A tryptophan on one helix, with a pair of tyrosines on another, gave this site its aromatic character. The target was a four helix bundle protein from Candidatus Falkowbacteria, and the binder was a nanobody of 116 residues. All structures were computed, and every statement about binding rested on prediction rather than measurement.

Target sequence: MREERQQVNKKFMEQKEEKGHEKMIVWKSIEELDEIVREIPRKIPNHKHKMIDQLESSNDSTAANFVEGYYSGSLGEYIKFLKYSRRSCAEVFVRGRRVFNYGYIDKELFDRFEDRCIKTGYLIDQTRKSLEEKQARER

Starting nanobody: EVQLVESGGGLVQAGGSLRLFCAASGFTSEDNIDAWLRQAPGKRREWVALILGPHFRRYADSVKDRFTISRDNAKNTVSLQMNSLKPEDTAIYFCARPIVDGNELWGQGTQVTVSS

Predicted structure:
């Protein structure tokens, strides 16, 4: 009786800590991607306005859509904005790869950028999938 | 145990400025996510601004270029400088912090009223 109640409480605390860790990982990954992306426009020739604008805009949209979804107060809206954020993250990757292919950034910077894009996209997708499972249960 | 307390609200005329403060007691880290939200009468609570780390700051479109979020780690405070205030900025303003266990800490709120 007592051991069973204590075991249930322990599992509850472990579950809460795991979910908190996942939130912090996604937020940190978006922030880390933003830090890496901030290095890239400095390497692009100033007259390449469209290249710079497209990269910066897609990076801003990745973060903005995630934050707006997180604070929307609605499960359906959160899922919707996560889809927008994921799409923007994929665009960030395409735009950064183009910068690398033009020779404006070296392979070390591109490898850091690519790794963070993949990780950030994965984390956004896992968050969306978890919320879609929650939505299906609540229907 | 961390607690959040908002202050700095009040009555101000349109076009004016206010600075809100969020004092955190207990542990504070630059890795913390700190946010400002607001709720006007009869409306849903909406996100206003967010800060994480040294460079990550984001704002709702409705307040962009008018509001500035800042953090002072030495004083364990987060602030919101609000310029060019409009009557539609009238709301109770809350600071919030996601925490490791998956919950969020919320302050009790501070009233901002902007008269036309």
């Amino acid at each position: 009786m007592r051991e069973e109640r204590q075991q249930v409480n322990k599992k509850f605390m472990e579950q809460k800590e795991e979910k908190g860790h996942e939130k912090m990982i996604v937020w940190k990954s978006i922030e880390e991607l933003d830090e890496i992306v901030r290095e890239i426009p400095r390497k692009i020739p100033n007259h390449k306005h469209k290249m710079i604008d497209q990269l910066e805009s897609s990076n801003d949209s990745t973060a903005a859509n995630f934050v707006e979804g997180y604070y929307s107060g609605s499960l359906g809206e959160y899922i919707k904005f996560l889809k927008y954020s994921r799409r923007s993250c994929a665009e960030v990757f395409v735009r950064g790869r183009r910068v690398f292919n033009y020779g404006y950034i070296d392979k070390e910077l591109f490898d850091r950028f690519e790794d963070r894009c993949i990780k950030t996209g994965y984390l956004i997708d896992q968050t969306r999938k978890s919320l879609e499972e929650k939505q299906a249960r609540e229907r | 145990e961390v607690q959040l307390v908002e202050s700095g609200g009040g009555l101000v005329q349109a076009g004016g400025s206010l600075r809100l403060f969020c004092a955190a007691s207990g542990f504070t880290s630059e890795d913390n996510i700190d946010a400002w939200l607001r709720q006007a009468p009869g409306k849903r609570r909406e996100w206003v601004a967010l800060i994480l780390g040294p460079h990550f700051r984001r704002y709702a479109d409705s307040v962009k270029d008018r509001f500035t979020i800042s953090r002072d780690n030495a004083k364990n405070t987060v602030s919101l400088q609000m310029n060019s205030l409009k009557p539609e900025d009238t709301a109770i303003y809350f600071c919030a912090r996601p925490i490791v266990d998956g919950n969020e800490l919320w302050g009790q709120g501070t009233q901002v009223t902007v008269s036309s």

Residues were numbered sequentially along each chain, not by an antibody scheme. At the start, the binder's Ile33, Leu50 and Leu52 lay against target Trp27, while its Ala35, Leu37 and Trp47 met target Tyr71. Each step changed the binder and was compared with the incumbent, the best design up to that point.

## Step 1: Leu52→Tyr

The Leu52→Tyr variant's predicted engagement with the target faded sharply. In CDR2, the leucine had rested against target Trp27 and Glu31, whereas the tyrosine variant could not be placed reliably. A longer, rigid ring may not have fitted so close to the helix.

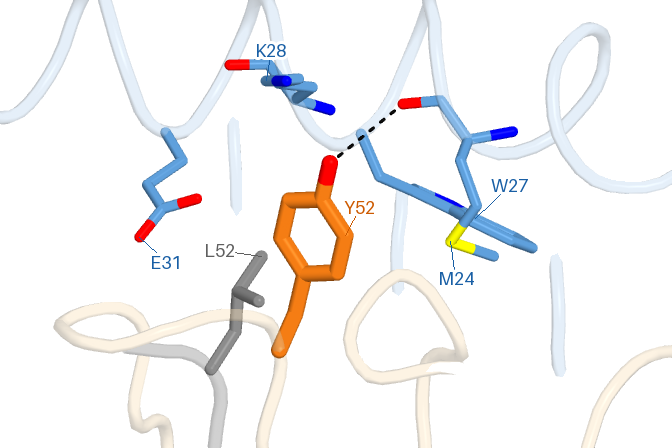
Leu52→Tyr near target Met24, Trp27, Lys28 and Glu31, with the old side chain gray, the new one orange and target residues blue. Here and below, any dashes link polar atoms that lie close in one sampled model; only those that persist from model to model count as bonds in the text.

## Step 2: Phe56→Ile

Phe56→Ile was predicted to leave the binder holding the target far less tightly. The CDR2 phenylalanine had spanned target Ile30, Glu31, Asp34 and Ala63, and no dependable complex emerged with isoleucine. Although also hydrophobic, the branched side chain perhaps could not replace the flat ring in this arrangement.

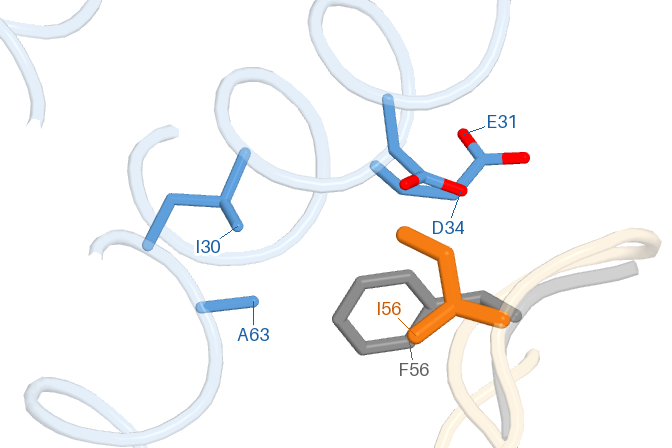
Phe56→Ile, overlaid on the earlier pose, with target Ile30, Glu31, Asp34 and Ala63.

## Step 3: Phe56→Arg/Glu104→Val

Given Phe56→Arg/Glu104→Val, predicted binding dropped steeply, and the binder's position became uncertain. Arginine might have complemented the nearby target acids, but it replaced the packed ring. Valine, in CDR3, could not make the hydrogen bond that Glu104 had formed with target Tyr70. The two effects could not be separated.

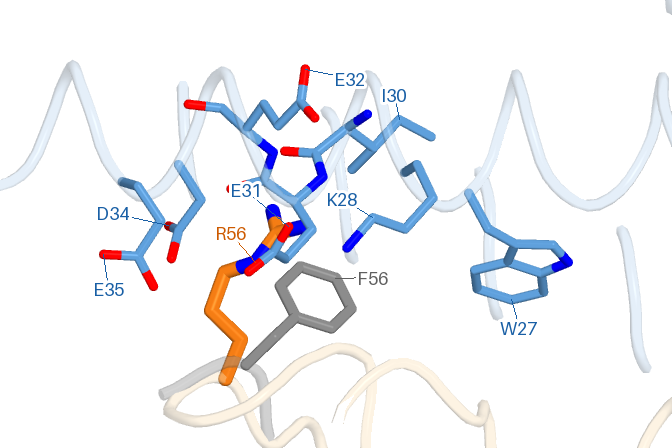
Phe56→Arg, overlaid on the earlier pose, near target Ile30, Glu31, Asp34 and Glu35.

## Step 4: Ala35→Trp

Ala35→Trp was expected to compromise binding severely. The small CDR1 alanine had sat directly against target Tyr71, and tryptophan yielded no credible binding arrangement. The tyrosine likely already occupied the space that an indole ring would need.

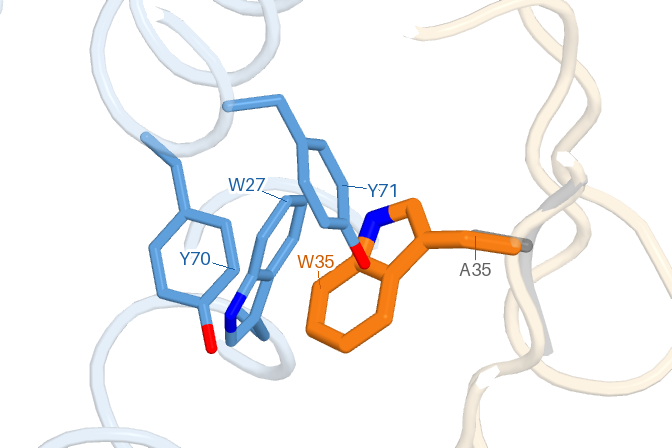
Ala35→Trp, overlaid on the earlier pose, with target Trp27, Tyr70 and Tyr71.

## Step 5: His55→Gly

Against the incumbent, His55→Gly came out far lower for predicted binding. The CDR2 histidine had both leaned on target Glu35 and hydrogen-bonded to it. With glycine the complex was poorly defined, consistent with the loss of a polar anchor or a loosening of the loop.

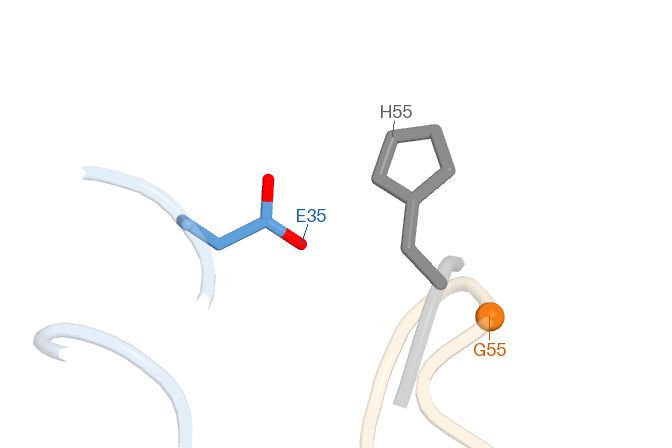
His55→Gly, overlaid on the earlier pose, beside target Glu35.

## Step 6: Asn103→Arg

With Asn103→Arg, predicted binding deteriorated. The CDR3 asparagine had only grazed target Lys16, and arginine found no lasting partner. The binder shifted, gaining a hydrogen bond from Glu104 to target Tyr71. It lost the His55 hydrogen bond to target Glu35, along with packing of Phe56 on target Glu31 and Arg58 on target Ala63. A long cation may have been unwelcome near the lysine.

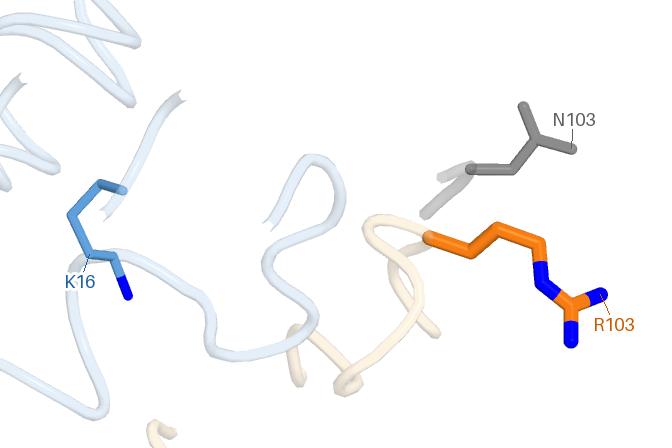
Asn103→Arg near target Lys16.

## Step 7: Ile99→Lys/Asp101→Gln

The Ile99→Lys/Asp101→Gln variant's modelled engagement weakened greatly, leaving no trustworthy pose. Ile99 had made no persistent contact, and Asp101 had merely brushed target Lys16, Glu17 and Gly20, so lost contacts explained little. Together the changes made CDR3 more positive, possibly a poor match for target Lys16 and Lys23.

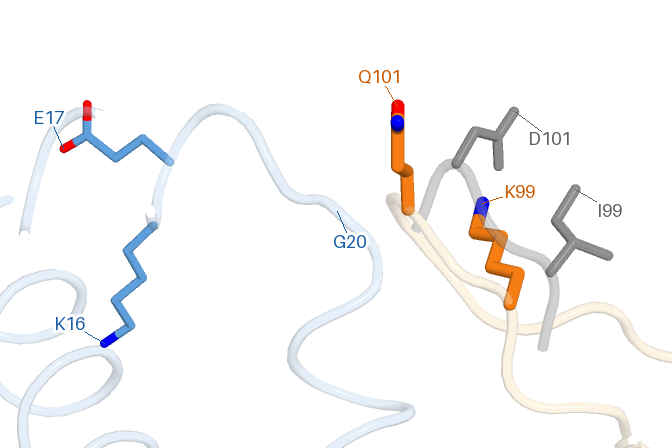
Ile99→Lys/Asp101→Gln with target Lys16, Glu17 and Gly20.

## Step 8: Pro54→Tyr

Pro54→Tyr was predicted to leave the binder much more loosely bound. The proline had made only glancing contact with target Glu31, yet the variant found no well-defined position. Proline restricts the backbone, so it may have served to shape CDR2 for its neighbors.

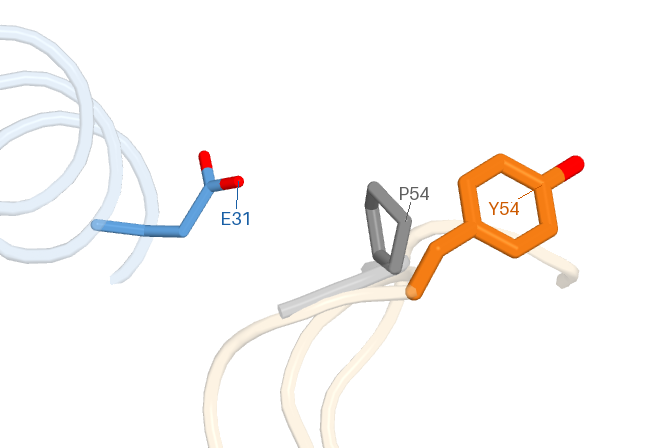
Pro54→Tyr, overlaid on the earlier pose, beside target Glu31.

## Step 9: Gly102→Ala

Given Gly102→Ala, computed binding fell. The glycine backbone had hydrogen-bonded to target Lys23, whereas alanine kept no regular contact. A new hydrogen bond from binder Glu104 to target Tyr71 did not compensate. The added methyl group may have disfavored a CDR3 conformation open to glycine.

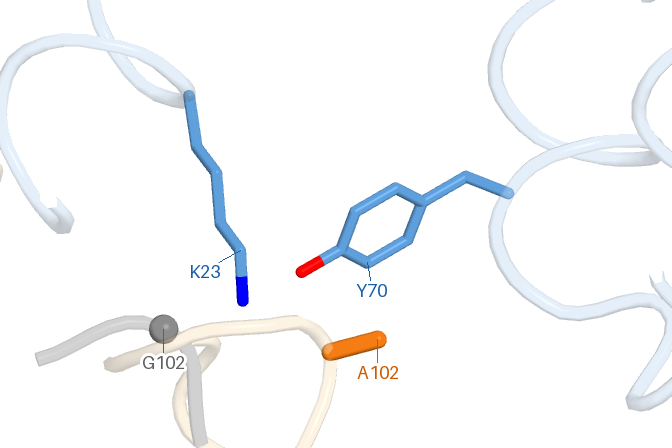
Gly102→Ala with target Lys23 and Tyr70, the old binder overlaid on the new pose.

## Step 10: Asn103→Gly

Asn103→Gly was predicted to improve binding, and the variant became the incumbent. The contacts did not explain this. Glycine gave up the faint touch on target Lys16, binder Asp31 lost its salt bridge to target Lys28, and binder Leu52 came away from target Trp27. Taken with the arginine result, this suggested that the loop preferred little bulk or more backbone freedom here.

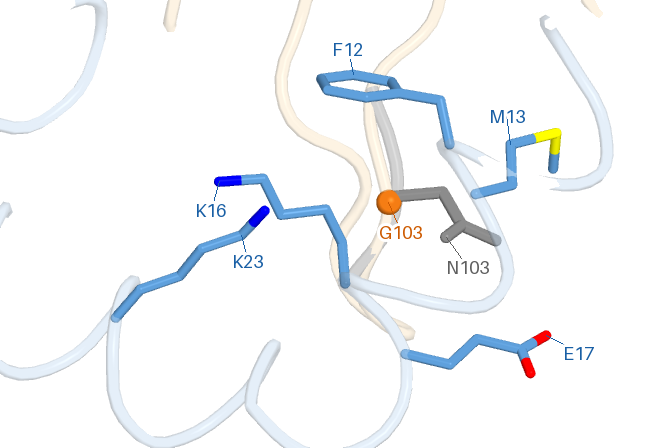
Asn103→Gly near target Met13, Lys16, Glu17 and Lys23, the old binder overlaid on the new pose.

## Step 11: Arg58→Tyr

Compared with the new incumbent, Arg58→Tyr placed far lower for predicted binding. The CDR2 arginine had formed salt bridges with target Asp34 and Asp60 and lain against Ala63. Tyrosine gave no convincing complex, perhaps because it removed the charge pairing while adding a rigid ring next to binder Phe56.

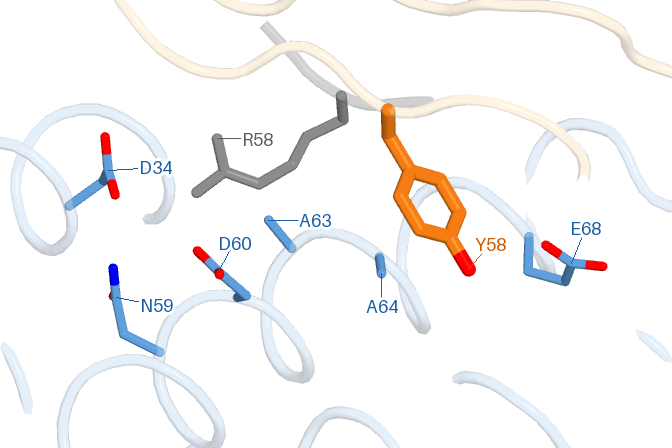
Arg58→Tyr with target Asp34, Asp60, Ala63 and Ala64.

## Step 12: Val100→Asp

With Val100→Asp, predicted binding improved, and the change was carried forward alongside Gly103. In CDR3, valine had skimmed target Gly20 and His21. Aspartate did the same and also lightly reached Met24, while the salt bridge from binder Asp31 to target Lys28 returned. An acid plausibly suited this lysine-rich helix, although Asp100 formed no salt bridge itself.

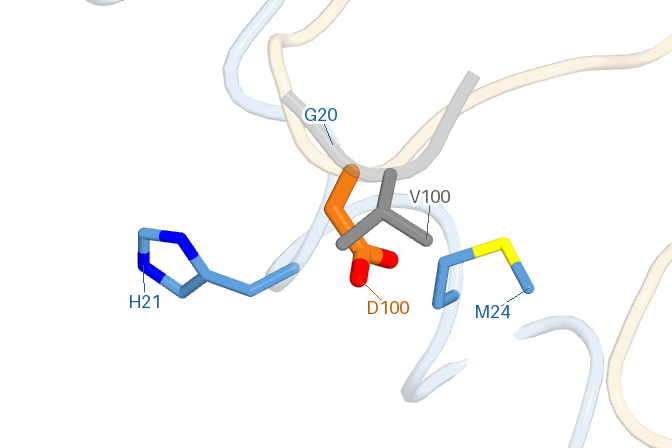
Val100→Asp with target Gly20, His21 and Met24.

## Step 13: Phe56→Gly/Arg58→Ile

The Phe56→Gly/Arg58→Ile variant's predicted engagement intensified, and both changes joined the incumbent. The phenylalanine's packing gave way to slight glycine contacts with target Asp34, Glu35 and Arg38. The arginine's salt bridges disappeared, and isoleucine settled on target Ala64.

The binder moved, bringing Trp47 onto target Ala64 and Leu52 onto target Ile30 and Asp34. Binder Ile33 left target Met24, Trp47 left target Tyr71, and Gly102 lost its hydrogen bond to target Lys23. Removing two large side chains may have allowed a different fit that the earlier substitutions at these positions did not. Neither change was tested alone, so the credit belonged to the pair.

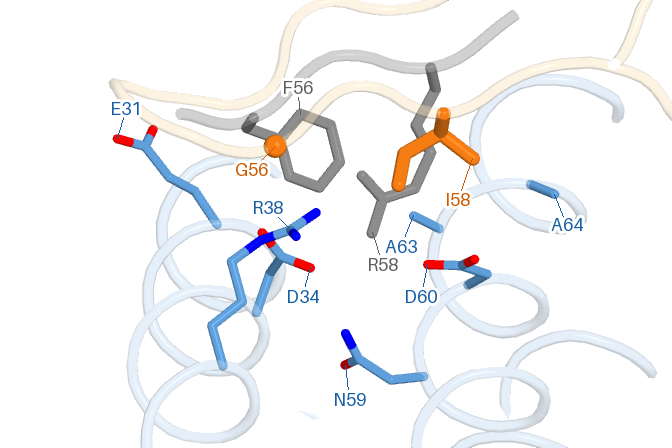
Phe56→Gly/Arg58→Ile with target Asp34, Arg38, Asp60, Ala63 and Ala64.

## Step 14: Leu52→Ser

Leu52→Ser was predicted to loosen the binder's hold considerably. The leucine now covered target Ile30, Glu31 and Asp34, part of the surface once held by binder Phe56. With serine, likely too short and polar to fill that space, no reliable pose remained. Since tyrosine had also fared badly, a mid-sized aliphatic side chain appeared to suit the position.

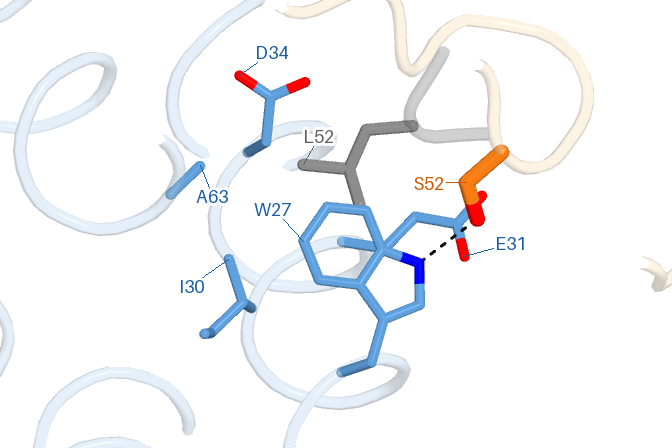
Leu52→Ser with target Trp27, Ile30, Glu31, Asp34 and Ala63.

## Step 15: Pro98→Met

Given Pro98→Met, modelled binding dropped sharply. The CDR3 proline had nestled among target Met24, Trp27 and Tyr70, and methionine retained only the aromatic partners. In CDR2, Leu52, His55 and Ile58 lost their packing on target Ile30, Glu35 and Ala64, respectively. These distant losses suggested that the compact, rigid proline helped seat the whole binder.

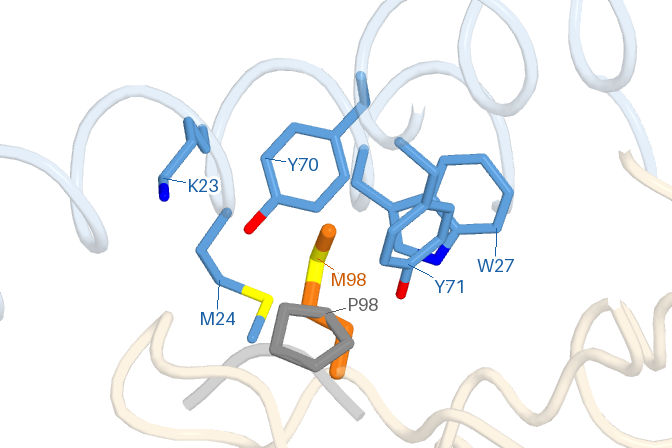
Pro98→Met with target Met24, Trp27, Tyr70 and Tyr71.

## Step 16: His55→Gly/Pro98→Met

His55→Gly/Pro98→Met was expected to impair binding greatly. The changes removed the histidine that gripped target Glu35 through side-chain and backbone hydrogen bonds, and the proline that met target Met24, Trp27 and Tyr70. The variant could not be positioned with confidence. Each change had been unfavorable alone, and neither rescued the other.

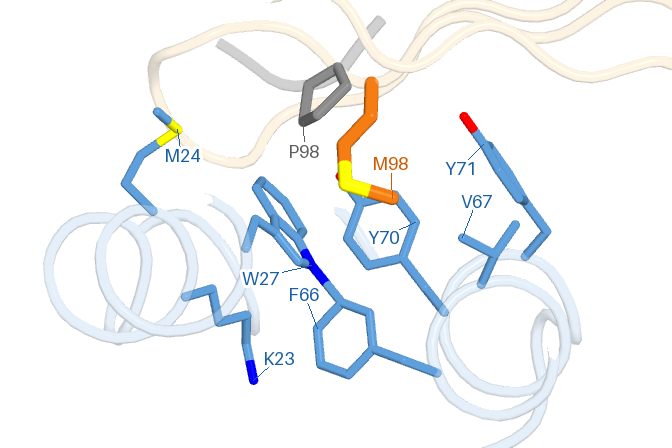
Pro98→Met near target Met24, Trp27, Val67, Tyr70 and Tyr71.

## Step 17: Glu104→Thr

Set against the incumbent, Glu104→Thr scored lower for predicted binding. Threonine kept a hydrogen bond to target Tyr70 but packed on Tyr71 instead, and binder Trp47 gained a hydrogen bond to target Glu68. The glutamate's greater reach along Tyr70, or its negative charge, may have mattered beyond the hydrogen bond.

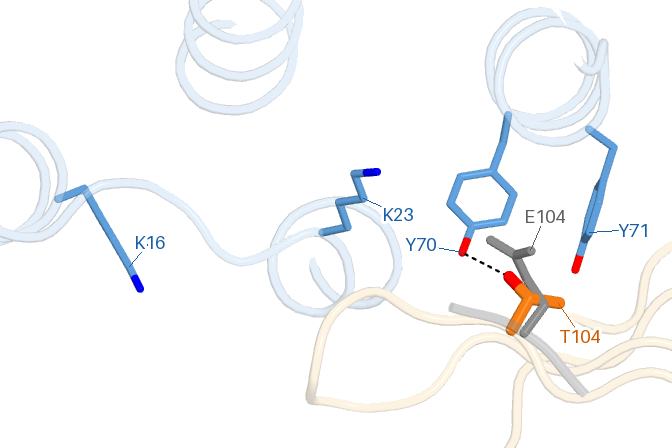
Glu104→Thr with target Lys16, Lys23, Tyr70 and Tyr71.

## The resulting design

The best design was the one from step 13, carrying Phe56→Gly/Arg58→Ile/Val100→Asp/Asn103→Gly. It was predicted to bind far better than the starting nanobody, and its interface was modelled with confidence.

Final nanobody: EVQLVESGGGLVQAGGSLRLFCAASGFTSEDNIDAWLRQAPGKRREWVALILGPHGRIYADSVKDRFTISRDNAKNTVSLQMNSLKPEDTAIYFCARPIDDGGELWGQGTQVTVSS

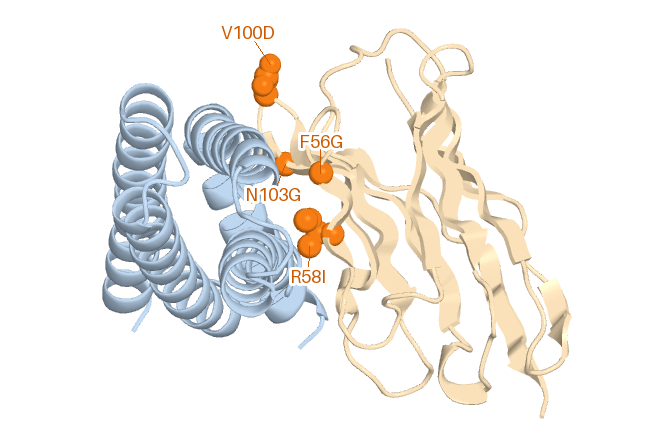
The final complex, with the target pale blue, the binder pale orange and side chains that differ from the start as orange spheres.

## What the predictions favored

The predictions favored close nonpolar packing around the target's aromatic residues. Target Trp27 was covered by binder Ile33, Leu50 and Pro98, and target Tyr71 by Ala35, Leu37, Ala96 and Trp106. Binder Trp47, Leu50 and Ile58 covered the patch formed by target Ala64 and Val67. Among the positions varied, the preference was for a small residue at 35, leucine at 52 and proline at 54 and 98. Glycine at 56 with isoleucine at 58 outperformed the original ring and salt bridges.

The favored polar contacts were binder His55 with target Glu35 and binder Glu104 with target Tyr70. In CDR3, the predictions preferred aspartate at 100 and glycine at 102 and 103, although these made little direct contact in the end. They argued against bulky aromatics at 35, 52, 54 and 58, against removing the histidine or either proline, and, more tentatively, against adding positive charge to CDR3.